The surface this binder covers is made of helices and loops, and it mixes acidic side chains with nonpolar ones. It belongs to a phage tail assembly chaperone-like domain-containing protein from an unclassified Pseudomonas. Every structure and binding outcome described here comes from computation, not experiment.

The target sequence, possibly one domain of the protein: MPALVDVADQDDERAADEERYWRDTEIESIKWLRERHRDETEQAQKNTLTVDQYKELLAYIQTLRDWPQLEGFPGAEHRPVAPPWIAEHIRSGH

The starting design, a helical minibinder of 90 residues: SLRREERRLMREILREIRKYGLSERRFREAIREIKREKRRKSRSELFRRLRALQQWAYIEAHKKGKGFSYEAFQRLSRLMVRLLKVILAQ

The predicted pose of the binder on its target:
């Protein structure tokens, strides 16, 4: 009976859906950095990211994949925190 | 109590700050500023200030060359969020 479902339970399901959507969108917005690094390495070109930045990117992406299993999910304040340097590489119209 | 939890979280965070060579004084000053303004600023503004403090910790740890991994950054960042929530609940 939907009327007997606790409103808090419905809010939790919506928050979880929102956080999975945010997580998927965040991964999509930064995957190109990983692809570029792989391409640059394969082609023996100078990498845009440092070795440490690439390691951090991979760890961030994996943590995003794990977000639904992490402590604090689905509280947005507990979201995995992006390495600060990522904002410098996010495309602003290009 | 909330005050005891705040002290416990502060101790945990300061241990991490010392581990990576960051300024305990700078962190304490930032928290005091947040406490002074918590009744005048929105929750979103206070969390924005916390994110700036997380960014400070990241940048300073990398300047110090102490091997600040993403996992360490996330652990410290999450402790800071818990601390702010306890402060705001008071």
């Amino acid at each position: 009976m939907p009327a007997l479902v606790d409103v808090a339970d419905q809010d939790d399901e919506r928050a979880a859906d929102e956080e999975r959507y945010w997580r998927d969108t965040e991964i999509e917005s930064i995957k190109w950095l990983r692809e570029r690094h792989r391409d640059e390495t394969e082609q023996a070109q100078k990498n845009t990211l440092t070795v440490d930045q690439y390691k951090e990117l991979l760890a961030y992406i994996q943590t995003l994949r794990d977000w639904p299993q992490l402590e604090g999910f689905p509280g947005a304040e507990h979201r995995p925190v992006a390495p600060p340097w990522i904002a410098e590489h996010i495309r602003s119209g290009h | 109590s909330l005050r005891r939890e705040e002290r416990r979280l502060m101790r945990e965070i300061l241990r991490e700050i010392r581990k990576y060579g960051l300024s305990e004084r700078r962190f304490r000053e930032a928290i005091r500023e947040i406490k002074r303004e918590k009744r005048r600023k929105s929750r979103s503004e206070l969390f924005r200030r916390l994110r700036a403090l997380q960014q400070w910790a990241y940048i300073e740890a990398h300047k110090k060359g102490k091997g600040f991994s993403y996992e360490a950054f996330q652990r410290l960042s999450r402790l800071m969020v818990r601390l702010l929530k306890v402060i705001l609940a008071q």

Each design mutates the binder and is compared with the current lead, initially the starting design.

## Design 1: position 70

The mutation p.Tyr70Gln replaces a helix 4 ring that rests against target Glu56, Ala59, Tyr60, Thr63 and Pro83 and hydrogen-bonds to the backbone of target Val81. The predicted effect is strongly negative. No reliable bound arrangement emerges, probably because glutamine cannot cover the broad patch that tyrosine spans.

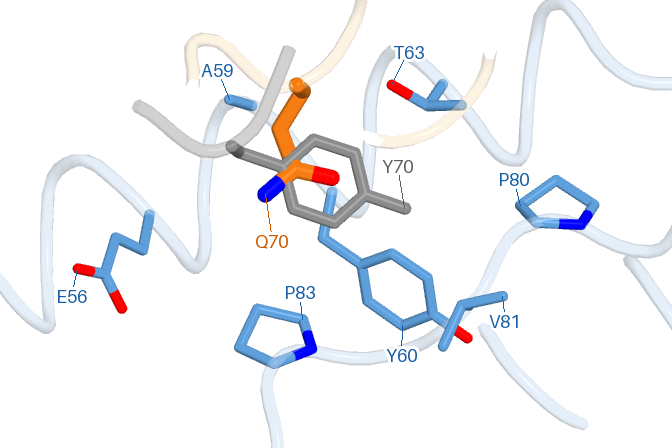
The site of p.Tyr70Gln, with the old side chain gray, the new one orange and target residues, including Glu56, Tyr60, Val81 and Pro83, blue. In every panel, a dashed line is a polar contact in that particular model; the discussion ignores those that don't recur across predictions.

## Design 2: positions 49 and 85

Here p.Arg49Ala accompanies p.Lys85Glu. Arg49, in helix 3, has no lasting target contact; Lys85, in helix 4, forms a salt bridge with target Glu77 and a hydrogen bond with target His78. The design scores above the start and becomes the current lead.

Ala49 stays off the interface. Glu85 keeps the hydrogen bond and also lies against His78, despite the like charge of Glu77 nearby. Binder Arg43 now pairs with target Glu77, and binder Arg82 with target Glu71. These bridges may outweigh lost contacts, including those with target Trp85, but neither mutation can be credited alone.

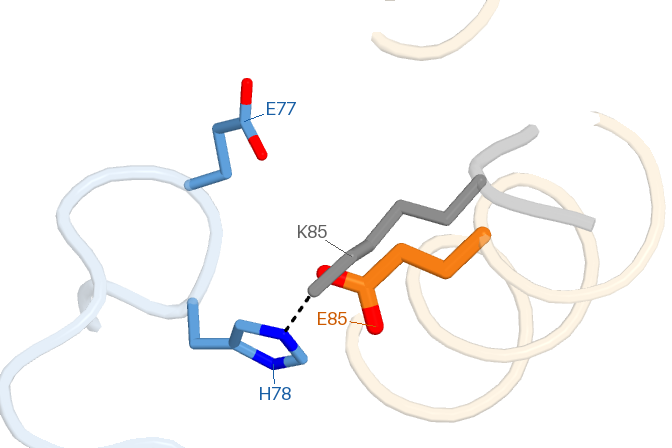
The mutation p.Lys85Glu beside target Glu77 and His78.

## Design 3: positions 31 and 64

The mutations p.Ile31Met, in helix 2, and p.Lys64Ala, in helix 3, replace residues with no persistent target contact. The predicted effect is positive, and both are carried into the current lead. Neither new residue engages the target. Binder Val81 regains contact with target Glu77 while binder Arg78 loses a hydrogen bond to the target backbone, shifts that do not explain the gain.

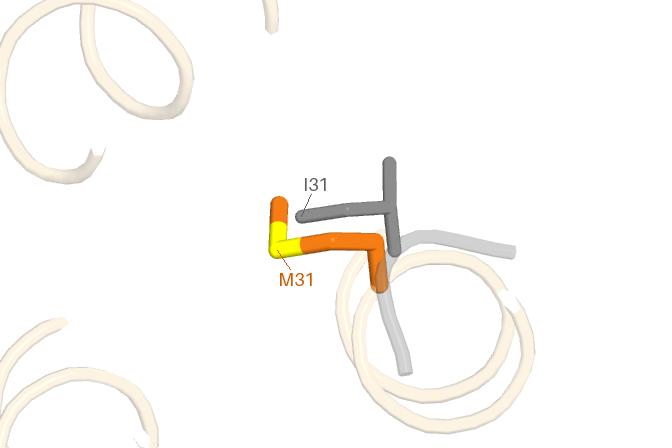
The mutation p.Ile31Met, with no target residue near enough to draw.

## Design 4: positions 81 and 82

In helix 4, p.Val81Arg alters a residue lying against target Glu77 and His78, and p.Arg82Asn alters the salt-bridge partner of target Glu71. Together they score far below the current lead. Arg81 hydrogen-bonds to the backbone of target residues 77 to 79, but Asn82 only grazes His78. Those bonds apparently cannot make up for losing the bridge, the compact valine, or both.

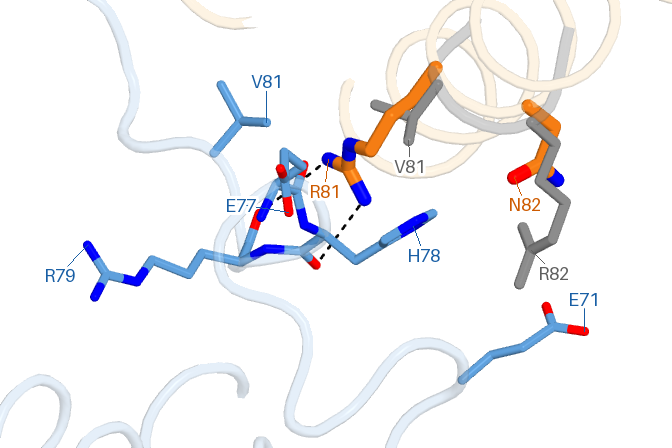
The mutations p.Val81Arg and p.Arg82Asn near target Glu71, Glu77, His78 and Arg79.

## Design 5: positions 73 and 85

This design combines p.Phe73His with p.Glu85Asp. Phe73, in helix 4, covers target Val81 and Pro84, while Glu85 both leans on and hydrogen-bonds to target His78. The predicted effect is large and negative. His73 retains only the Val81 contact, and Asp85 only the hydrogen bond. A smaller, more polar ring and a shorter acid probably bury less surface.

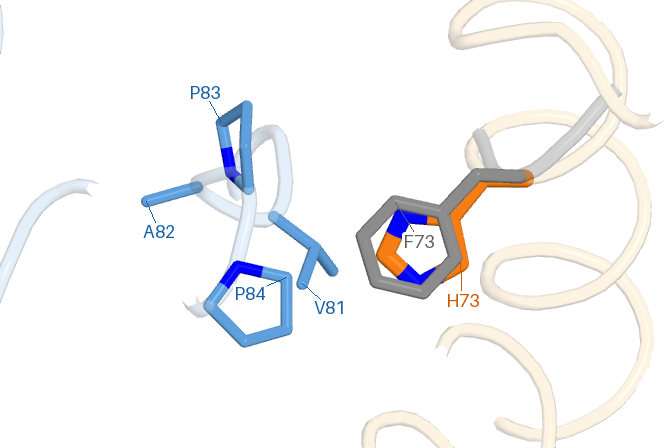
The mutation p.Phe73His beside target Val81, Ala82, Pro83 and Pro84.

## Design 6: position 58

The helix 3 tyrosine replaced by p.Tyr58Glu hydrogen-bonds to target Glu56 and rests against both it and target Pro84. This design falls far below the current lead, and the binder can no longer be placed with confidence. Glutamate likely fails twice over: it has no ring to lay against proline, and it brings negative charge toward Glu56.

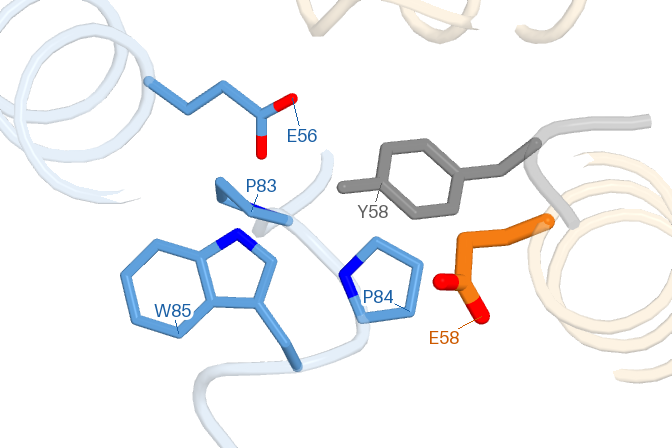
The site of p.Tyr58Glu, with target Glu56, Pro83, Pro84 and Trp85.

## Design 7: positions 68 and 85

The mutation p.Phe68Lys changes a loop residue with no regular target contact, and p.Glu85Gln neutralizes the partner of target His78. The predicted effect is sharply negative. Lys68 remains clear of the target, and Gln85 keeps the hydrogen bond but not the close packing. Despite some gains elsewhere, binder Phe73 loses target Pro84, so the cause may be a shifted helix 4 as much as the missing charge.

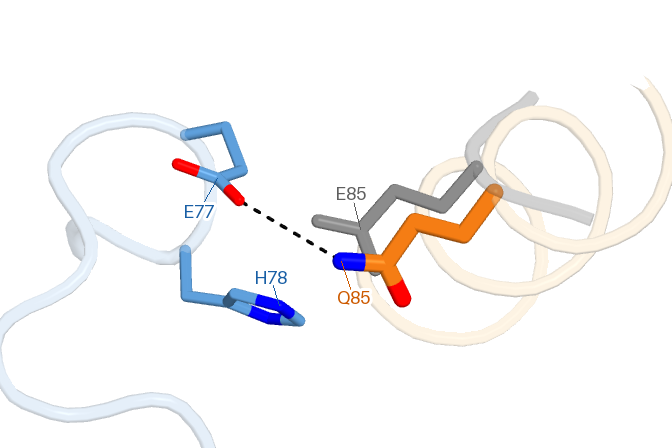
The mutation p.Glu85Gln beside target Glu77 and His78.

## Design 8: positions 70 and 73

With p.Tyr70Thr and p.Phe73Val, small branched residues replace the rings covering the target's Glu56 to Thr63 patch and its Val81 and Pro84. The pair scores far below the current lead. No dependable binding mode is found, plausibly because neither side chain reaches far enough to fill the space left behind.

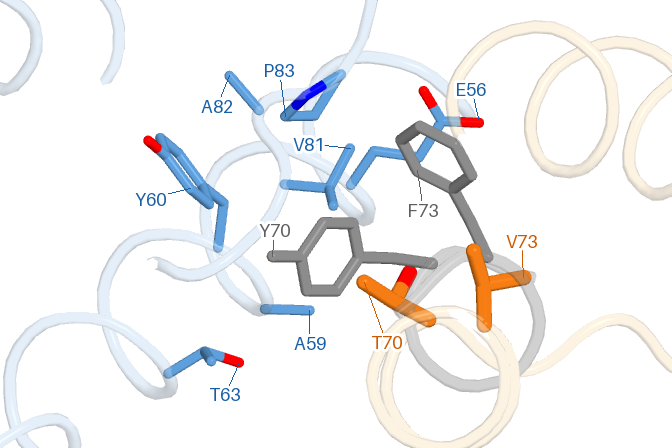
The sites of p.Tyr70Thr and p.Phe73Val, with target residues including Glu56, Tyr60, Val81 and Pro83.

## Design 9: positions 43 and 85

In helix 3, p.Arg43Lys changes the salt-bridge partner of target Glu77, while p.Glu85Arg reverses the charge facing target His78. A strongly negative effect is predicted. Lys43 loses hold of the target, and Arg85 takes over Glu77 but leaves His78. The previous arrangement may do better because it serves both target residues at once.

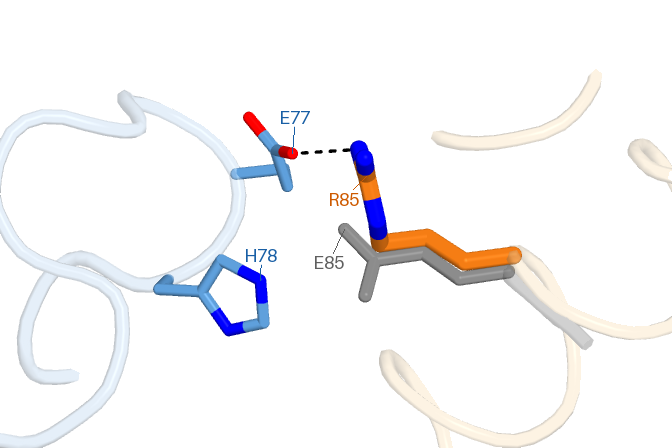
The mutation p.Glu85Arg beside target Glu77 and His78.

## Design 10: positions 73 and 81

The mutation p.Phe73Trp enlarges the ring over target Val81 and Pro84, and p.Val81Asn puts a polar group where binder valine meets target Glu77 and His78. The result scores far below the current lead. Trp73 spans target residues 81 to 84, but Asn81 scarcely reaches its neighbors, and binder Gln74 and Ser77 lose contacts with the target loop. The larger ring may push helix 4 away, or the missing valine may be responsible.

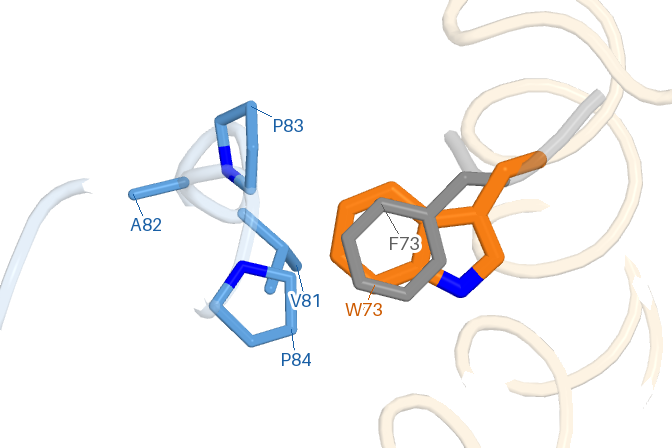
The mutation p.Phe73Trp with target Val81, Ala82, Pro83 and Pro84.

## Design 11: positions 68 and 78

Here p.Phe68Leu alters the loop residue that has no regular target contact, and p.Arg78Lys alters a helix 4 residue that brushes target Glu71. The predicted effect is heavily negative. Both replacements behave much like the originals, yet binder Tyr58 loses its packing against target Glu56, and binder His62 its hydrogen bond there. That loosening could account for the drop, though the contacts do not show how it arises.

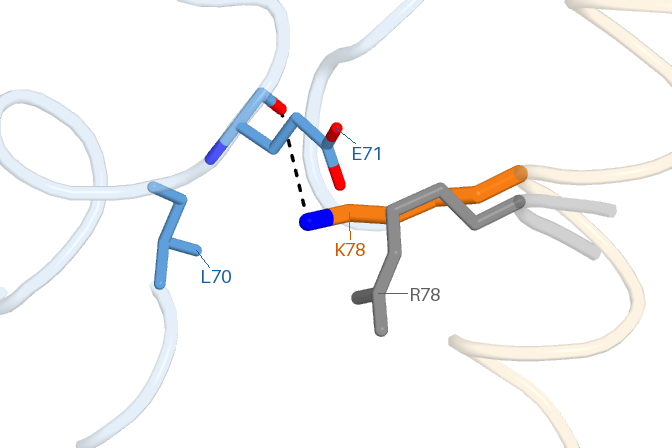
The mutation p.Arg78Lys near target Leu70 and Glu71.

## Design 12: positions 81 and 85

The mutations p.Val81Ala and p.Glu85Gln change two residues that lie against target His78, the valine also touching target Glu77. Against the current lead, the design scores far lower. Ala81 hardly reaches either residue, and Gln85 keeps only its hydrogen bond. Thinner coverage of His78 is a likely cost, which new contacts from binder Gln74 and Arg78 do not offset.

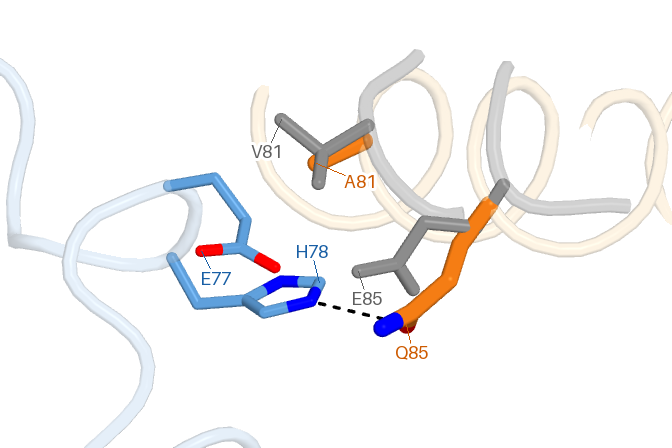
The mutations p.Val81Ala and p.Glu85Gln beside target Glu77 and His78.

## Design 13: positions 51 and 77

In helix 3, p.Arg51Trp replaces a hydrogen-bond donor to the backbone of target Glu77; in helix 4, p.Ser77Asn enlarges a residue touching target Val81. The predicted effect is negative by a wide margin. Asn77 keeps its contact, but Trp51 merely skims target Val81, and binder Glu85 no longer lies against target His78. Losing the backbone bond or crowding the loop could each contribute.

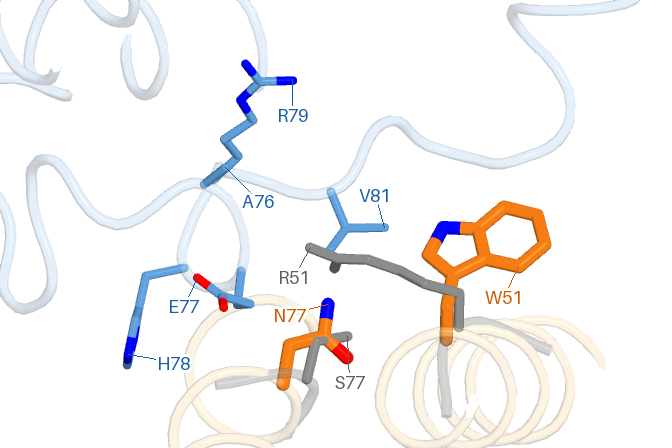
The mutations p.Arg51Trp and p.Ser77Asn near target Glu77, His78, Arg79 and Val81.

## Design 14: positions 70 and 82

The mutation p.Tyr70Ile replaces the ring that bridges the target's Glu56 helix and Val81 backbone, and p.Arg82Lys changes the partner of target Glu71. This combination scores far below the current lead. Lys82 preserves the salt bridge, and Ile70 keeps most of the packing but loses target Thr63 and the backbone hydrogen bond. Binder Phe73 also leaves target Pro84. Nonpolar bulk alone seems a poor substitute for tyrosine, although Lys82 may share responsibility.

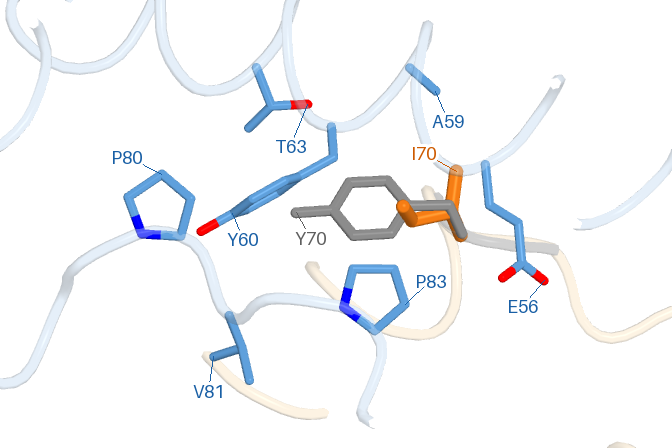
The mutation p.Tyr70Ile among target residues including Ala59, Tyr60, Thr63 and Val81.

## Design 15: positions 70 and 85

With p.Tyr70Arg and p.Glu85Lys, positive charges replace the tyrosine over target Ala59, Tyr60 and Pro83 and the glutamate at target His78. The predicted effect is strongly negative, and no trustworthy complex results. Lys85 was compatible with a bound arrangement in the starting design, so suspicion falls on Arg70, whose charge would sit on a largely nonpolar patch.

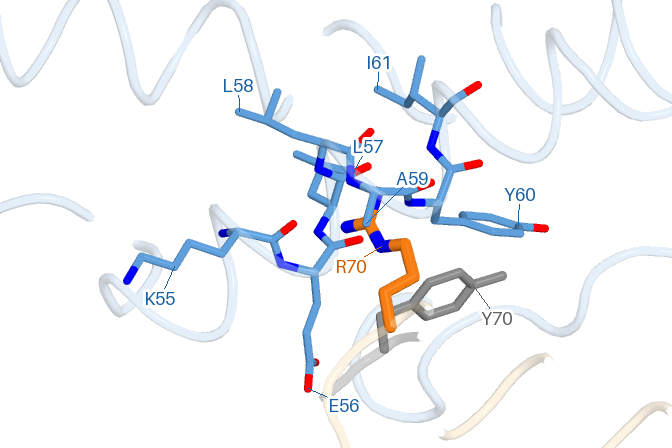
The p.Tyr70Arg variant laid onto the earlier design's pose, near target residues including Glu56, Ala59 and Tyr60.

## Design 16: position 62

The mutation p.His62Lys changes a helix 3 residue that hydrogen-bonds to target Glu56. The design scores above the current lead and replaces it. Lys62 forms salt bridges with both target Asp52 and Glu56, although binder Val81 loses touch with target Glu77. Longer and more reliably charged than histidine, lysine probably suits these two acids, which lie one helical turn apart.

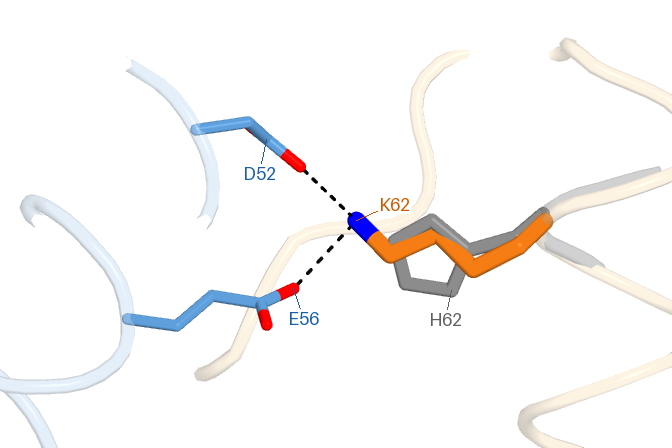
The mutation p.His62Lys beside target Asp52 and Glu56.

## What the target asks of a binder

Design 16 is the best overall, carrying p.Ile31Met, p.Arg49Ala, p.His62Lys, p.Lys64Ala and p.Lys85Glu. It scores far above the start, with a confidently predicted interface.

Its sequence: SLRREERRLMREILREIRKYGLSERRFREAMREIKREKRRKSRSELFRALRALQQWAYIEAKKAGKGFSYEAFQRLSRLMVRLLEVILAQ

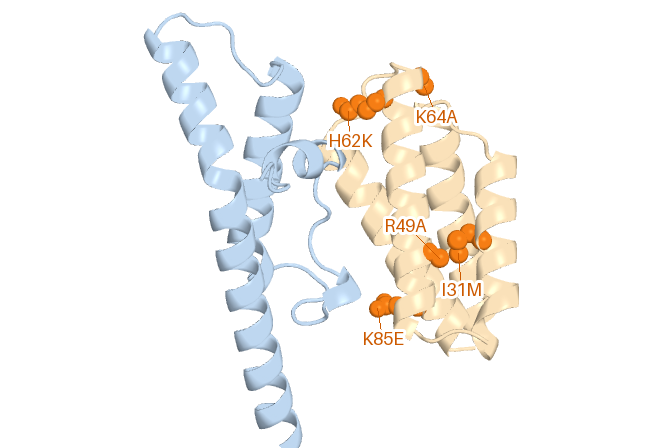
The whole final complex, with the target pale blue, the binder pale orange and side chains that differ from the start as orange spheres.

The predictions favor an aromatic core on binder helices 3 and 4. Tyr70 covers target Ala59, Tyr60 and Pro83 while bonding to the target backbone, Tyr58 links target Glu56 and Pro84, and Phe73 covers target Val81 and Pro84. Around this core, they favor positive charges that reach the target's acids: Lys62 for Asp52 and Glu56, and Arg43 for Glu77. Target His78 appears best served by a compact nonpolar binder Val81 and a full-length Glu85. The evidence for positions 43, 73, 81 and 85 comes only from paired mutations and is less certain.

The predictions disfavor removing either tyrosine ring, resizing Phe73 or placing an acid at position 58 beside target Glu56. They also argue against assuming that a conservative swap is harmless, or that extra contacts at one position compensate for a looser fit elsewhere.